Nanobody variants against UPF0102 protein Haur_0145

The target was Haur_0145, a UPF0102 protein from the Terrabacteria group.

Target sequence: MADDRKALGRWGEQYAAEYLQQLGYQLIASGWHCRWGEIDLIAYDQATLVIIEVRTRRGTAHGSAAESLTLKKRQRLARLLQAYLQALDAAQTPWLGDYRIDAIAITLSRGQPQLEHFQAISIE

The site combined a helical face, running from target D4 to Q22 and including W11, Y15 and Y19, with strand and loop residues at R58 and between L108 and L115.

Starting nanobody (VHH): QLQLVESGGGLVQAGGSMRLSCAASGSIINAAMGWHRQAPGKQRELVAAIAGSNHLEDDSVKGRFTISRDNTKNTVYLQMNSLKVEDTAVYYCARYAFRPSDEDYWGQGTQVTVSS

Structure prediction before any mutation:
């Protein structure tokens, strides 16, 4: 049970990473960690820095990532984005371009995997 | 145009083992791949999926089947152990499309028949 959820999460993050690369994103990091938590994926979409939250579920659940992103969750993602930007400043490689937060929801059912990509979710 | 060719199927006794191969005509690096099967009169169902080095097997085959890949040979494998009669099906290799407007790539299938 617990091992299956970790394996499902790792599979889903890799699936999302491969999806983004096929769209032409440049992957920067996966599993970026700080004291406030972890960012699943970080990438460039051309001139925009994107952090991506990835959620993966097995096939009997029909909920989506857009359905589940509460205000508290969005605030946590915004904090993680700011922590990443501050880490770039500390490394003397500040990011001065645009940035955004995306979510990717993956459902692994008895059929083929289904992926939904929600770009630019609201962060205030 | 990517082509997928399955091989390794055939007749095997229950309890036996078999390894299926899926040779791709192009690179499968950064591709999500899977094995599906279709028994007579049933819908095609997922057996196992792999993305990078991360793999999952359906609950019905977990512990008995393992998907793997060799990117240098552009090949995906399905190792099937402790085979049961209910595993009898045509097995298809797939490369998943990510865009809703694109189609997945499928092989033509290889028959696996498990006799009691």
């Amino acid at each position: 049970m617990a091992d299956d959820r970790k394996a499902l999460g790792r599979w889903g993050e890799q699936y999302a990473a491969e999806y983004l690369q096929q769209l032409g994103y440049q992957l920067i990091a996966s599993g970026w960690h700080c004291r406030w938590g972890e960012i699943d994926l970080i990438a460039y979409d051309q001139a925009t820095l994107v952090i991506i939250e990835v959620r993966t579920r097995r096939g009997t659940a029909h909920g989506s990532a857009a359905e589940s992103l509460t205000l508290k969750k969005r605030q946590r993602l915004a904090r993680l984005l700011q922590a990443y930007l501050q880490a770039l400043d500390a490394a003397q490689t500040p990011w001065l371009g645009d940035y955004r937060i995306d979510a990717i929801a993956i459902t692994l059912s008895r059929g083929q995997p289904q992926l939904e990509h929600f770009q630019a979710i609201s962060i205030e | 145009q990517l082509q997928l060719v399955e091989s390794g199927g055939g007749l095997v006794q229950a309890g036996g083992s078999m390894r299926l191969s899926c040779a791709a005509s192009g690179s499968i690096i950064n591709a999500a791949m899977g094995w599906h099967r279709q028994a007579p009169g049933k819908q095609r169902e997922l057996v196992a999926a792999i993305a990078g080095s991360n793999h999952l097997e359906d609950d019905s085959v977990k512990g008995r089947f393992t998907i793997s890949r060799d990117n240098t040979k552009n090949t995906v494998y399905l190792q099937m152990n402790s085979l049961k009669v209910e595993d009898t099906a045509v097995y298809y290799c797939a490369r998943y499309a990510f865009r809703p407007s694109d189609e997945d790539y499928w092989g033509q299938g290889t028959q696996v028949t498990v006799s009691s």

All structures and binding effects described here were predicted by computer, and none was measured. Residues are numbered sequentially along each chain, without an antibody numbering scheme. Each mutant was made from the best nanobody so far, called the working design, and compared with it.

1. L56I and D58N altered CDR2, where L56 lay against target A7, L8, W11 and L108 and D58 had no consistent partner. The predicted effect was neutral, and neither change was kept. I56 lost target A7 but held the other three, suggesting that this hydrophobic patch tolerated some variation in shape.

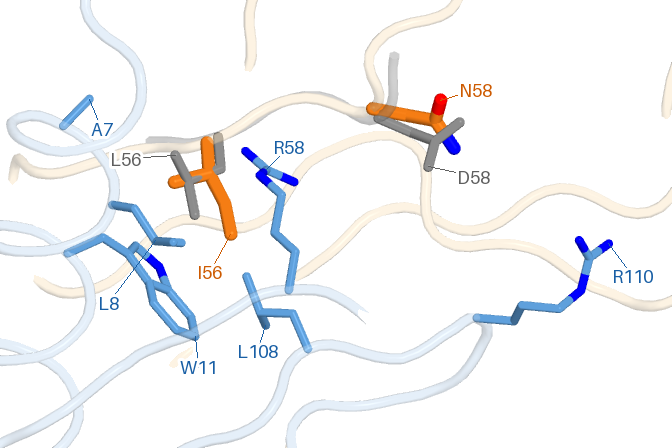
L56I and D58N near target A7, L8, W11, R58 and L108, with old side chains gray, new ones orange and target residues blue. Dashes in these pictures mark polar contacts in a single prediction; a bond that most other predictions lack is treated as absent in the text.

2. N30G changed a CDR1 residue whose backbone hydrogen-bonded to target Q22, and N54V a CDR2 residue resting on target R10 and W11. The mutant was a far better predicted binder and became the working design. G30 kept the backbone bond, while V54 added target Q14. Valine plausibly suited the tryptophan ring better than a polar amide did, although neither change was tested alone.

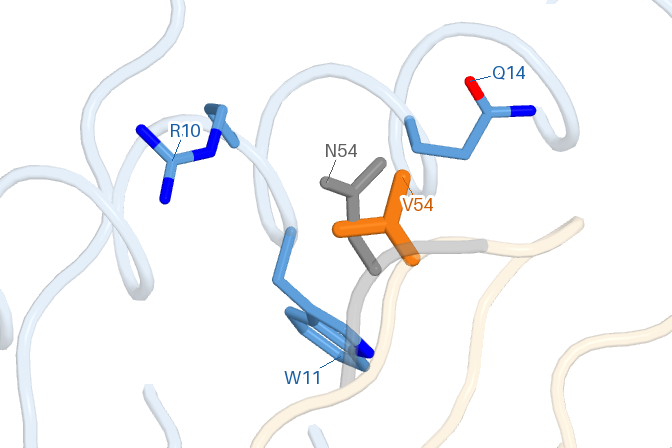
N54V beside target R10, W11 and Q14.

3. F98I replaced the CDR3 ring that lay across target Y15, E18, Y19 and Q22. It scored far below the working design. I98 reached only Y19 and Q22, and binder A51 also lost target Y15, although the backbone of binder A97 gained a hydrogen bond to it. The shorter, branched side chain probably could not cover the helix as the flat ring had.

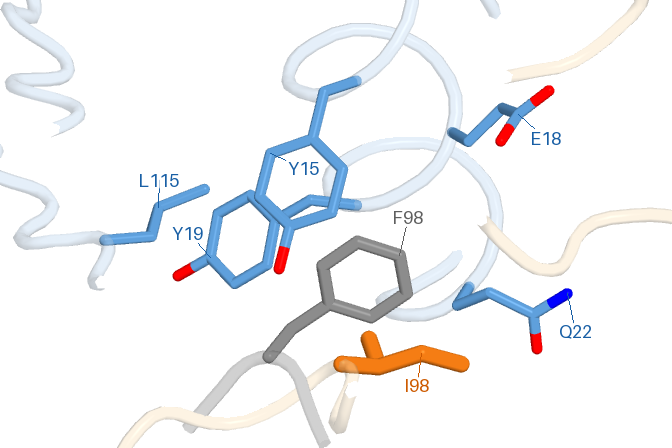
F98I with target Y15, E18, Y19 and Q22.

4. A51H enlarged a CDR2 alanine set against target W11, Q14 and Y15, while F98Q removed the ring contacting target Y15, E18, Y19 and Q22. The predicted effect was strongly negative. The complex could not be modelled reliably, so the new contacts were unknown. Crowding at 51 and lost aromatic packing at 98 were both possible causes.

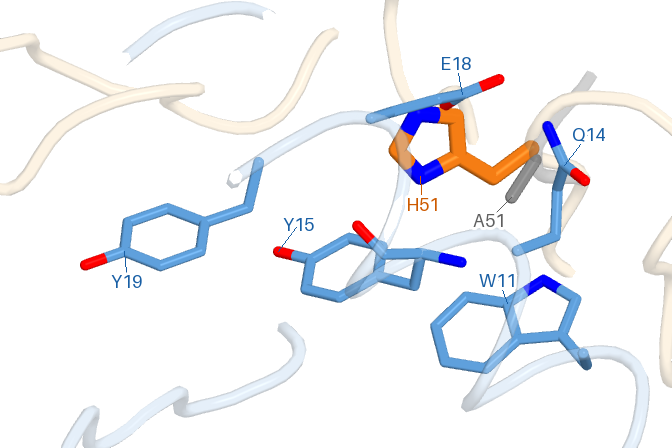
A51H laid onto the earlier design's pose, near target W11, Q14 and Y15.

5. L56F and Y96M changed the leucine touching target A7, L8 and W11 and the CDR3 tyrosine touching target Q112 and P113. This mutant scored about level with the working design and was set aside. F56 added target R58 and L108, and M96 traded target Q112 for W11. Polar contacts appeared elsewhere, but binder G30 and A51 each lost a partner, so gains and losses may have cancelled.

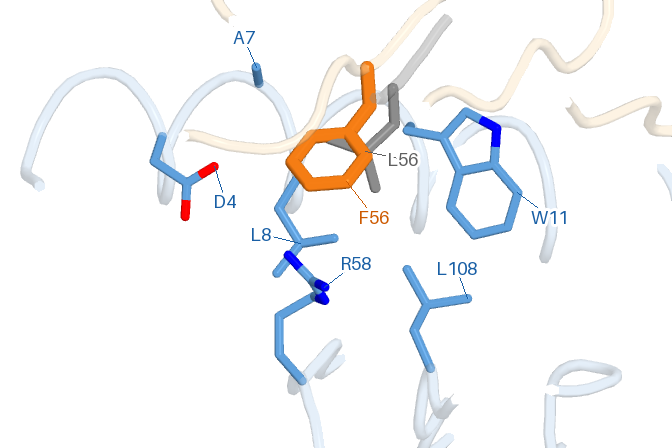
L56F among target A7, L8, W11, R58 and L108.

6. V54K put a charge where valine met target R10, W11 and Q14, and R99Q replaced a CDR3 arginine that grazed target Y19 and L23. The result was a poorer predicted binder. K54 lost R10, while Q99 stayed peripheral. Repulsion between lysine and the target arginine was a plausible reason, though R99Q may have contributed.

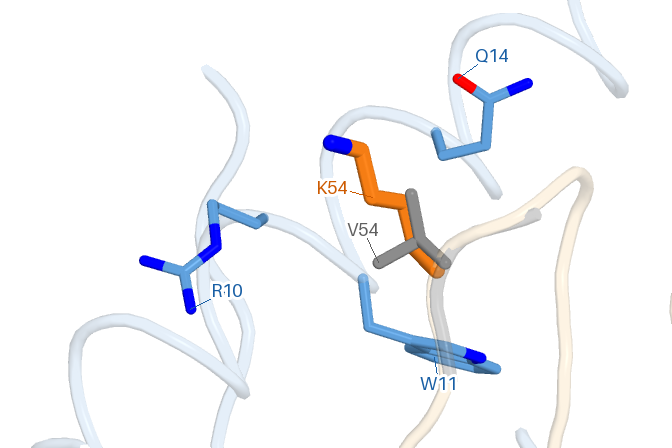
V54K beside target R10, W11 and Q14.

7. G30N restored asparagine where the glycine backbone bonded to target Q22, and A97Y enlarged a CDR3 residue in faint contact with target Y15. Together they had a negative predicted effect. N30 only brushed target E18 and Q22, and Y97 only brushed target Q112. The lost bond may have mattered, but asparagine had made it in the starting design, so G30N could not simply be blamed.

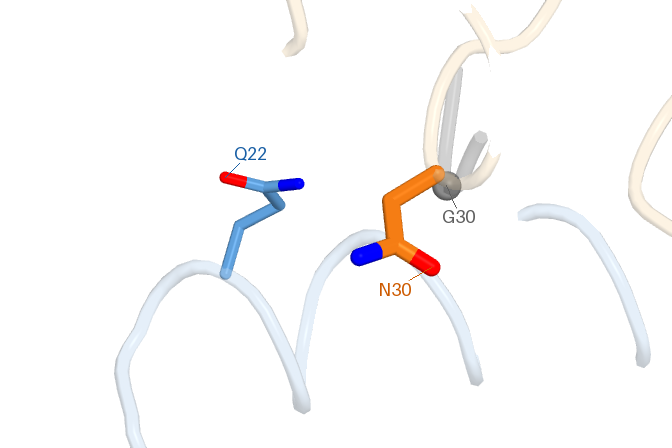
G30N next to target Q22.

8. G52S added a side chain to a CDR2 glycine whose backbone bonded to target E18, and R99G removed one that skimmed target Y19 and L23. The pair scored far below the working design. S52 kept the bond and met target Q14, but binder F98 lost target Y15 and E18. Either crowding at 52 or a looser CDR3 could have displaced the ring.

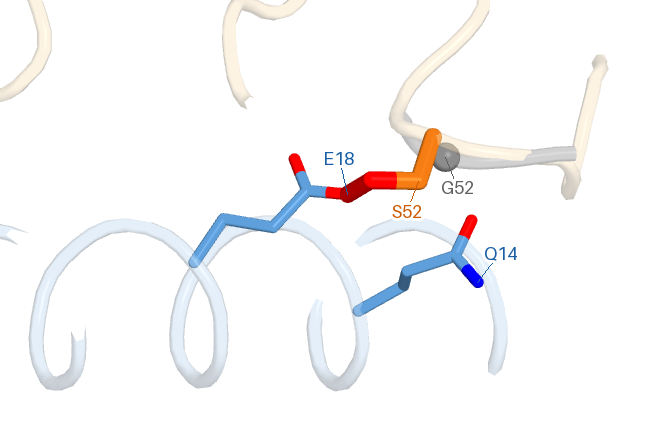
G52S with target Q14 and E18.

9. A51V added two methyl groups to the alanine facing target W11, Q14 and Y15. The predicted effect was positive, and the change entered the working design. V51 kept those contacts and reached target E18. Fuller packing against the helix apparently outweighed the loss of the backbone hydrogen bonds from binder G30 and G52.

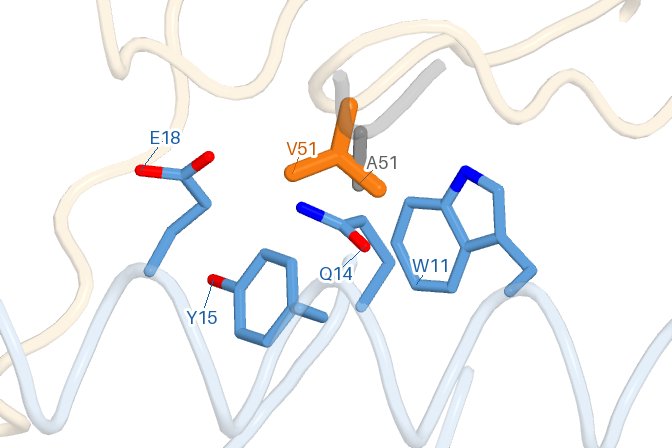
A51V against target W11, Q14, Y15 and E18.

10. H55P changed a CDR2 histidine that made only glancing contact with target W11. This was a far poorer predicted binder, with no dependable placement on the target. Proline restricts the backbone and removes its amide hydrogen, so it may have distorted the segment carrying binder V54 and L56.

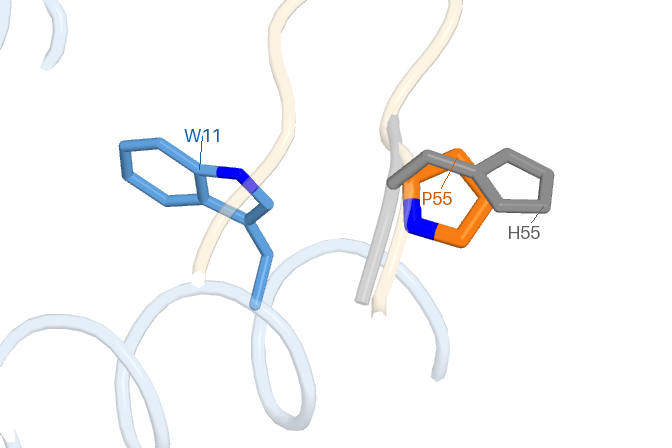
H55P laid onto the earlier design's pose, near target W11.

11. D58E lengthened a binder residue just within reach of target R58, and F98V shrank the one spanning target Y15, E18, Y19 and Q22. The mutant scored below the working design. Binder E58 formed a salt bridge with target R58, but binder V98 and V51 both lacked contact with target E18. The new charge pair seemingly did not make up for the missing ring.

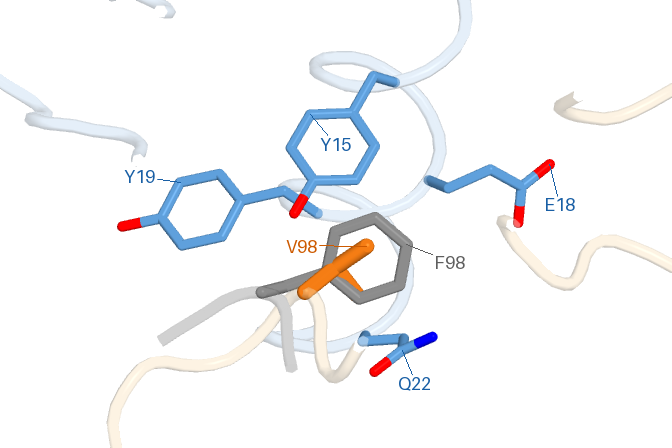
F98V with target Y15, E18, Y19 and Q22.

12. H55V replaced the histidine at the edge of target W11, and D104N neutralized a CDR3 aspartate hydrogen-bonded to target Q112. This mutant scored above the working design and took its place. V55 remained marginal and N104 kept the bond, so the contacts did not explain the gain, and neither change could be credited separately.

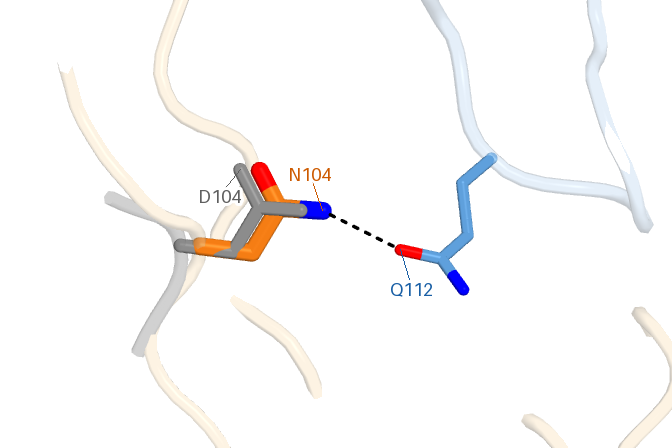
D104N next to target Q112.

13. L56V shortened the leucine on target A7, L8 and W11, while F98L replaced the ring on target Y15, E18, Y19 and Q22. The predicted effect was negative. V56 exchanged target A7 for L108. L98 kept the ring's partners, but binder V51 lost target E18 and several framework contacts rearranged. Both smaller side chains may have packed less fully.

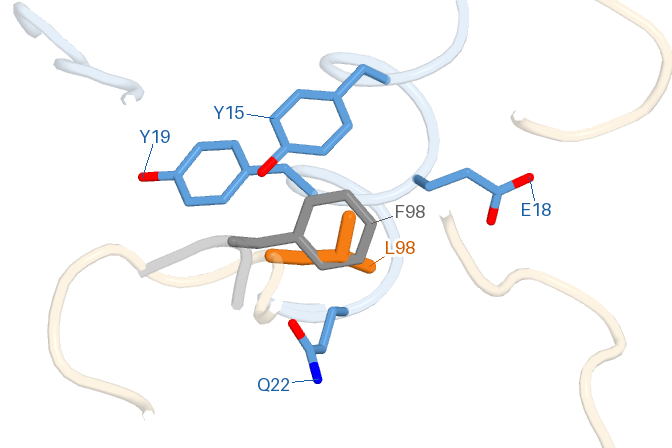
F98L with target Y15, E18, Y19 and Q22.

14. L56Y alone changed the same leucine, which touched target A7, L8 and W11. It gave a poorer predicted binder. Y56 nevertheless kept those contacts, reached target L108 and hydrogen-bonded to target D4 and R58. Since phenylalanine had been tolerated here alongside Y96M, the cost may have come from fitting a hydroxyl into a largely nonpolar patch.

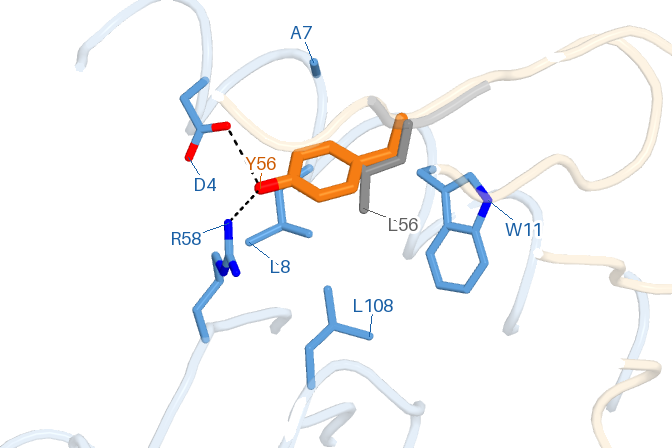
L56Y among target D4, A7, L8, W11, R58 and L108.

15. R99N replaced an arginine that by now had no persistent contact with the target. Predicted binding was essentially unchanged, and arginine stayed. N99 found no partner either, consistent with this side chain contributing little directly to the interface.

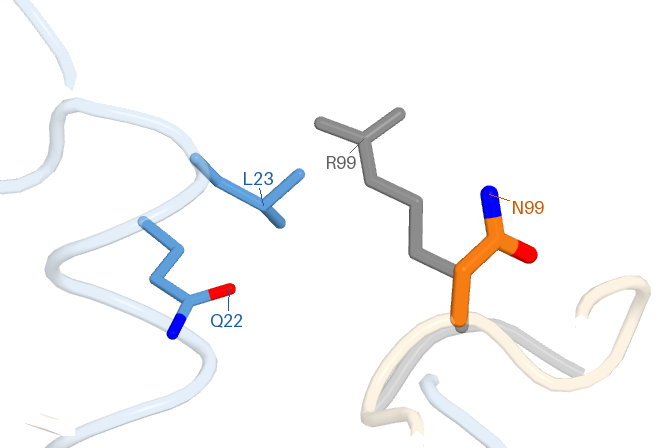
R99N near target Q22 and L23.

16. I50D introduced a charge at a CDR2 isoleucine that scarcely reached target W11. The mutant scored far below the working design. D50 was equally marginal, and binder framework residue W106 lost target Q112. These small differences hardly explained the drop; isoleucine may instead have supported CDR2 through packing within the nanobody.

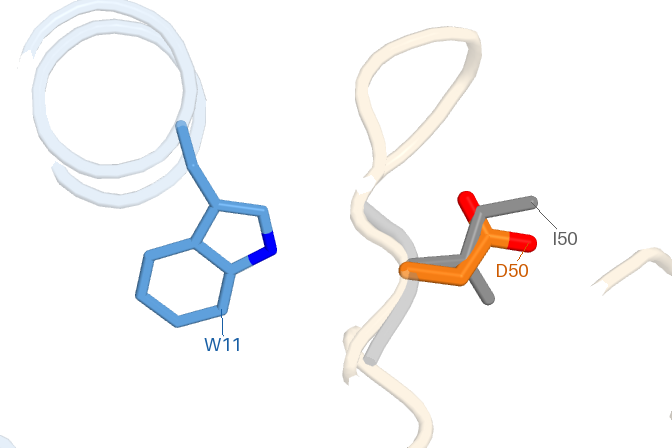
I50D near target W11.

17. R99Y and P100E changed adjacent CDR3 residues, the arginine without a regular partner and the proline lightly touching target L115. Their predicted effect was strongly negative. Neither new residue made a lasting contact, and the nanobody shifted on the target. Losing proline's rigidity may have reshaped the loop, though the tyrosine could also have been responsible.

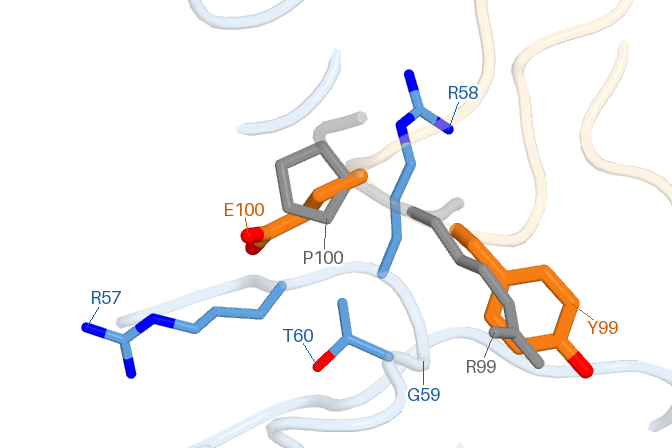
R99Y and P100E near target R57, R58, G59 and T60, with the old binder laid onto the new pose.

18. V54W enlarged the valine on target R10, W11 and Q14, and R99L made the unengaged arginine position hydrophobic. A far poorer predicted binder resulted. W54 had the same partners as valine, and L99 gained packing against target Y19 and L23. The contacts did not account for the loss, although tryptophan may have been too bulky to sit well.

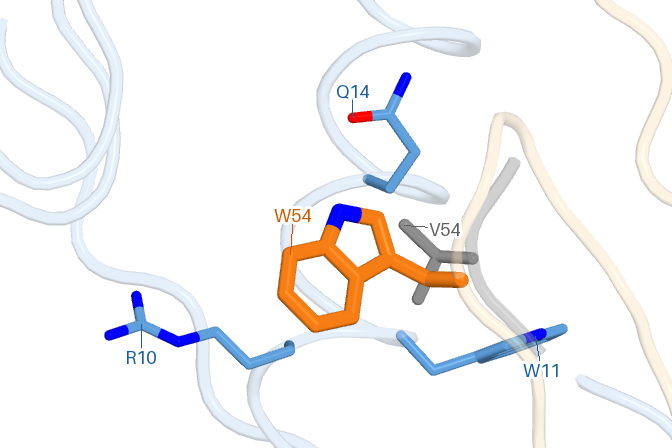
V54W beside target R10, W11 and Q14.

19. V55D placed a charge at the valine bordering target W11, and Y96F removed the hydroxyl from a tyrosine then lying against target Y15 and P113. The mutant scored below the working design. D55 stayed peripheral, F96 traded target Y15 for Q112, and binder W106 lost that glutamine. Either this rearrangement or a less stable CDR2 could have been the cause.

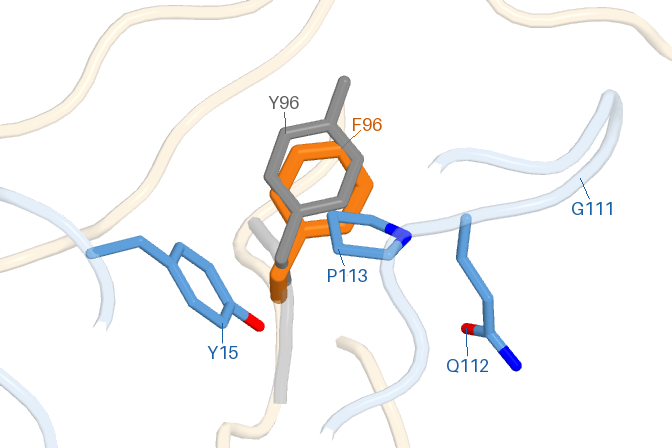
Y96F with target Y15, G111, Q112 and P113.

The best design overall was mutant 12, which carried N30G, A51V, N54V, H55V and D104N. It was a far better predicted binder than the starting nanobody, and its interface was modelled with confidence.

Final sequence: QLQLVESGGGLVQAGGSMRLSCAASGSIIGAAMGWHRQAPGKQRELVAAIVGSVVLEDDSVKGRFTISRDNTKNTVYLQMNSLKVEDTAVYYCARYAFRPSDENYWGQGTQVTVSS

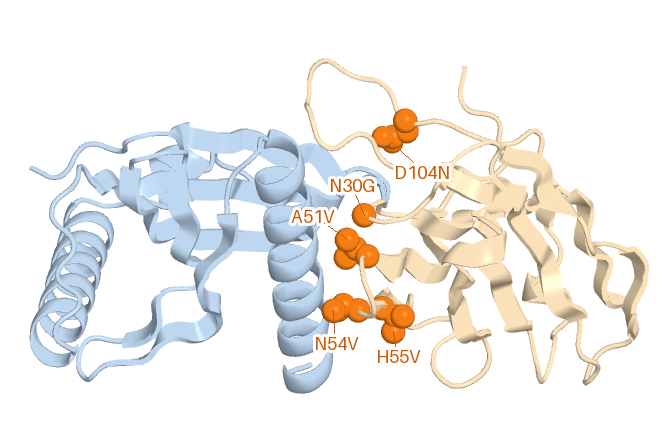
The final complex, with the target pale blue, the binder pale orange and side chains that differ from the start as orange spheres.

The predictions favored a binder that covered the target's helical face with closely fitting nonpolar side chains. In CDR3 this meant phenylalanine at 98, across target Y15, E18, Y19 and Q22; every mutant that replaced it scored lower. In CDR2 it meant valine at 51 and 54 and leucine at 56, grouped around target W11, with A51V the only gain traced to a single change. The final interface also used binder Y96 against target Y15 and P113, the backbone of binder A97 bonded to target Y15, and a neutral amide at binder 104 bonded to target Q112.

The predictions disfavored aspartate at binder 50 and proline at 55, despite their slight target contact, as well as tyrosine at 56. Paired changes gave less certain grounds for avoiding lysine or tryptophan at 54 and aspartate at 55, and for retaining binder G30, G52 and P100. Extra hydrogen bonds or salt bridges at the edge of the site did not reliably improve predicted binding, which appeared to depend more on well-sized packing against the helix and on preserving the shape of the loops that supplied it.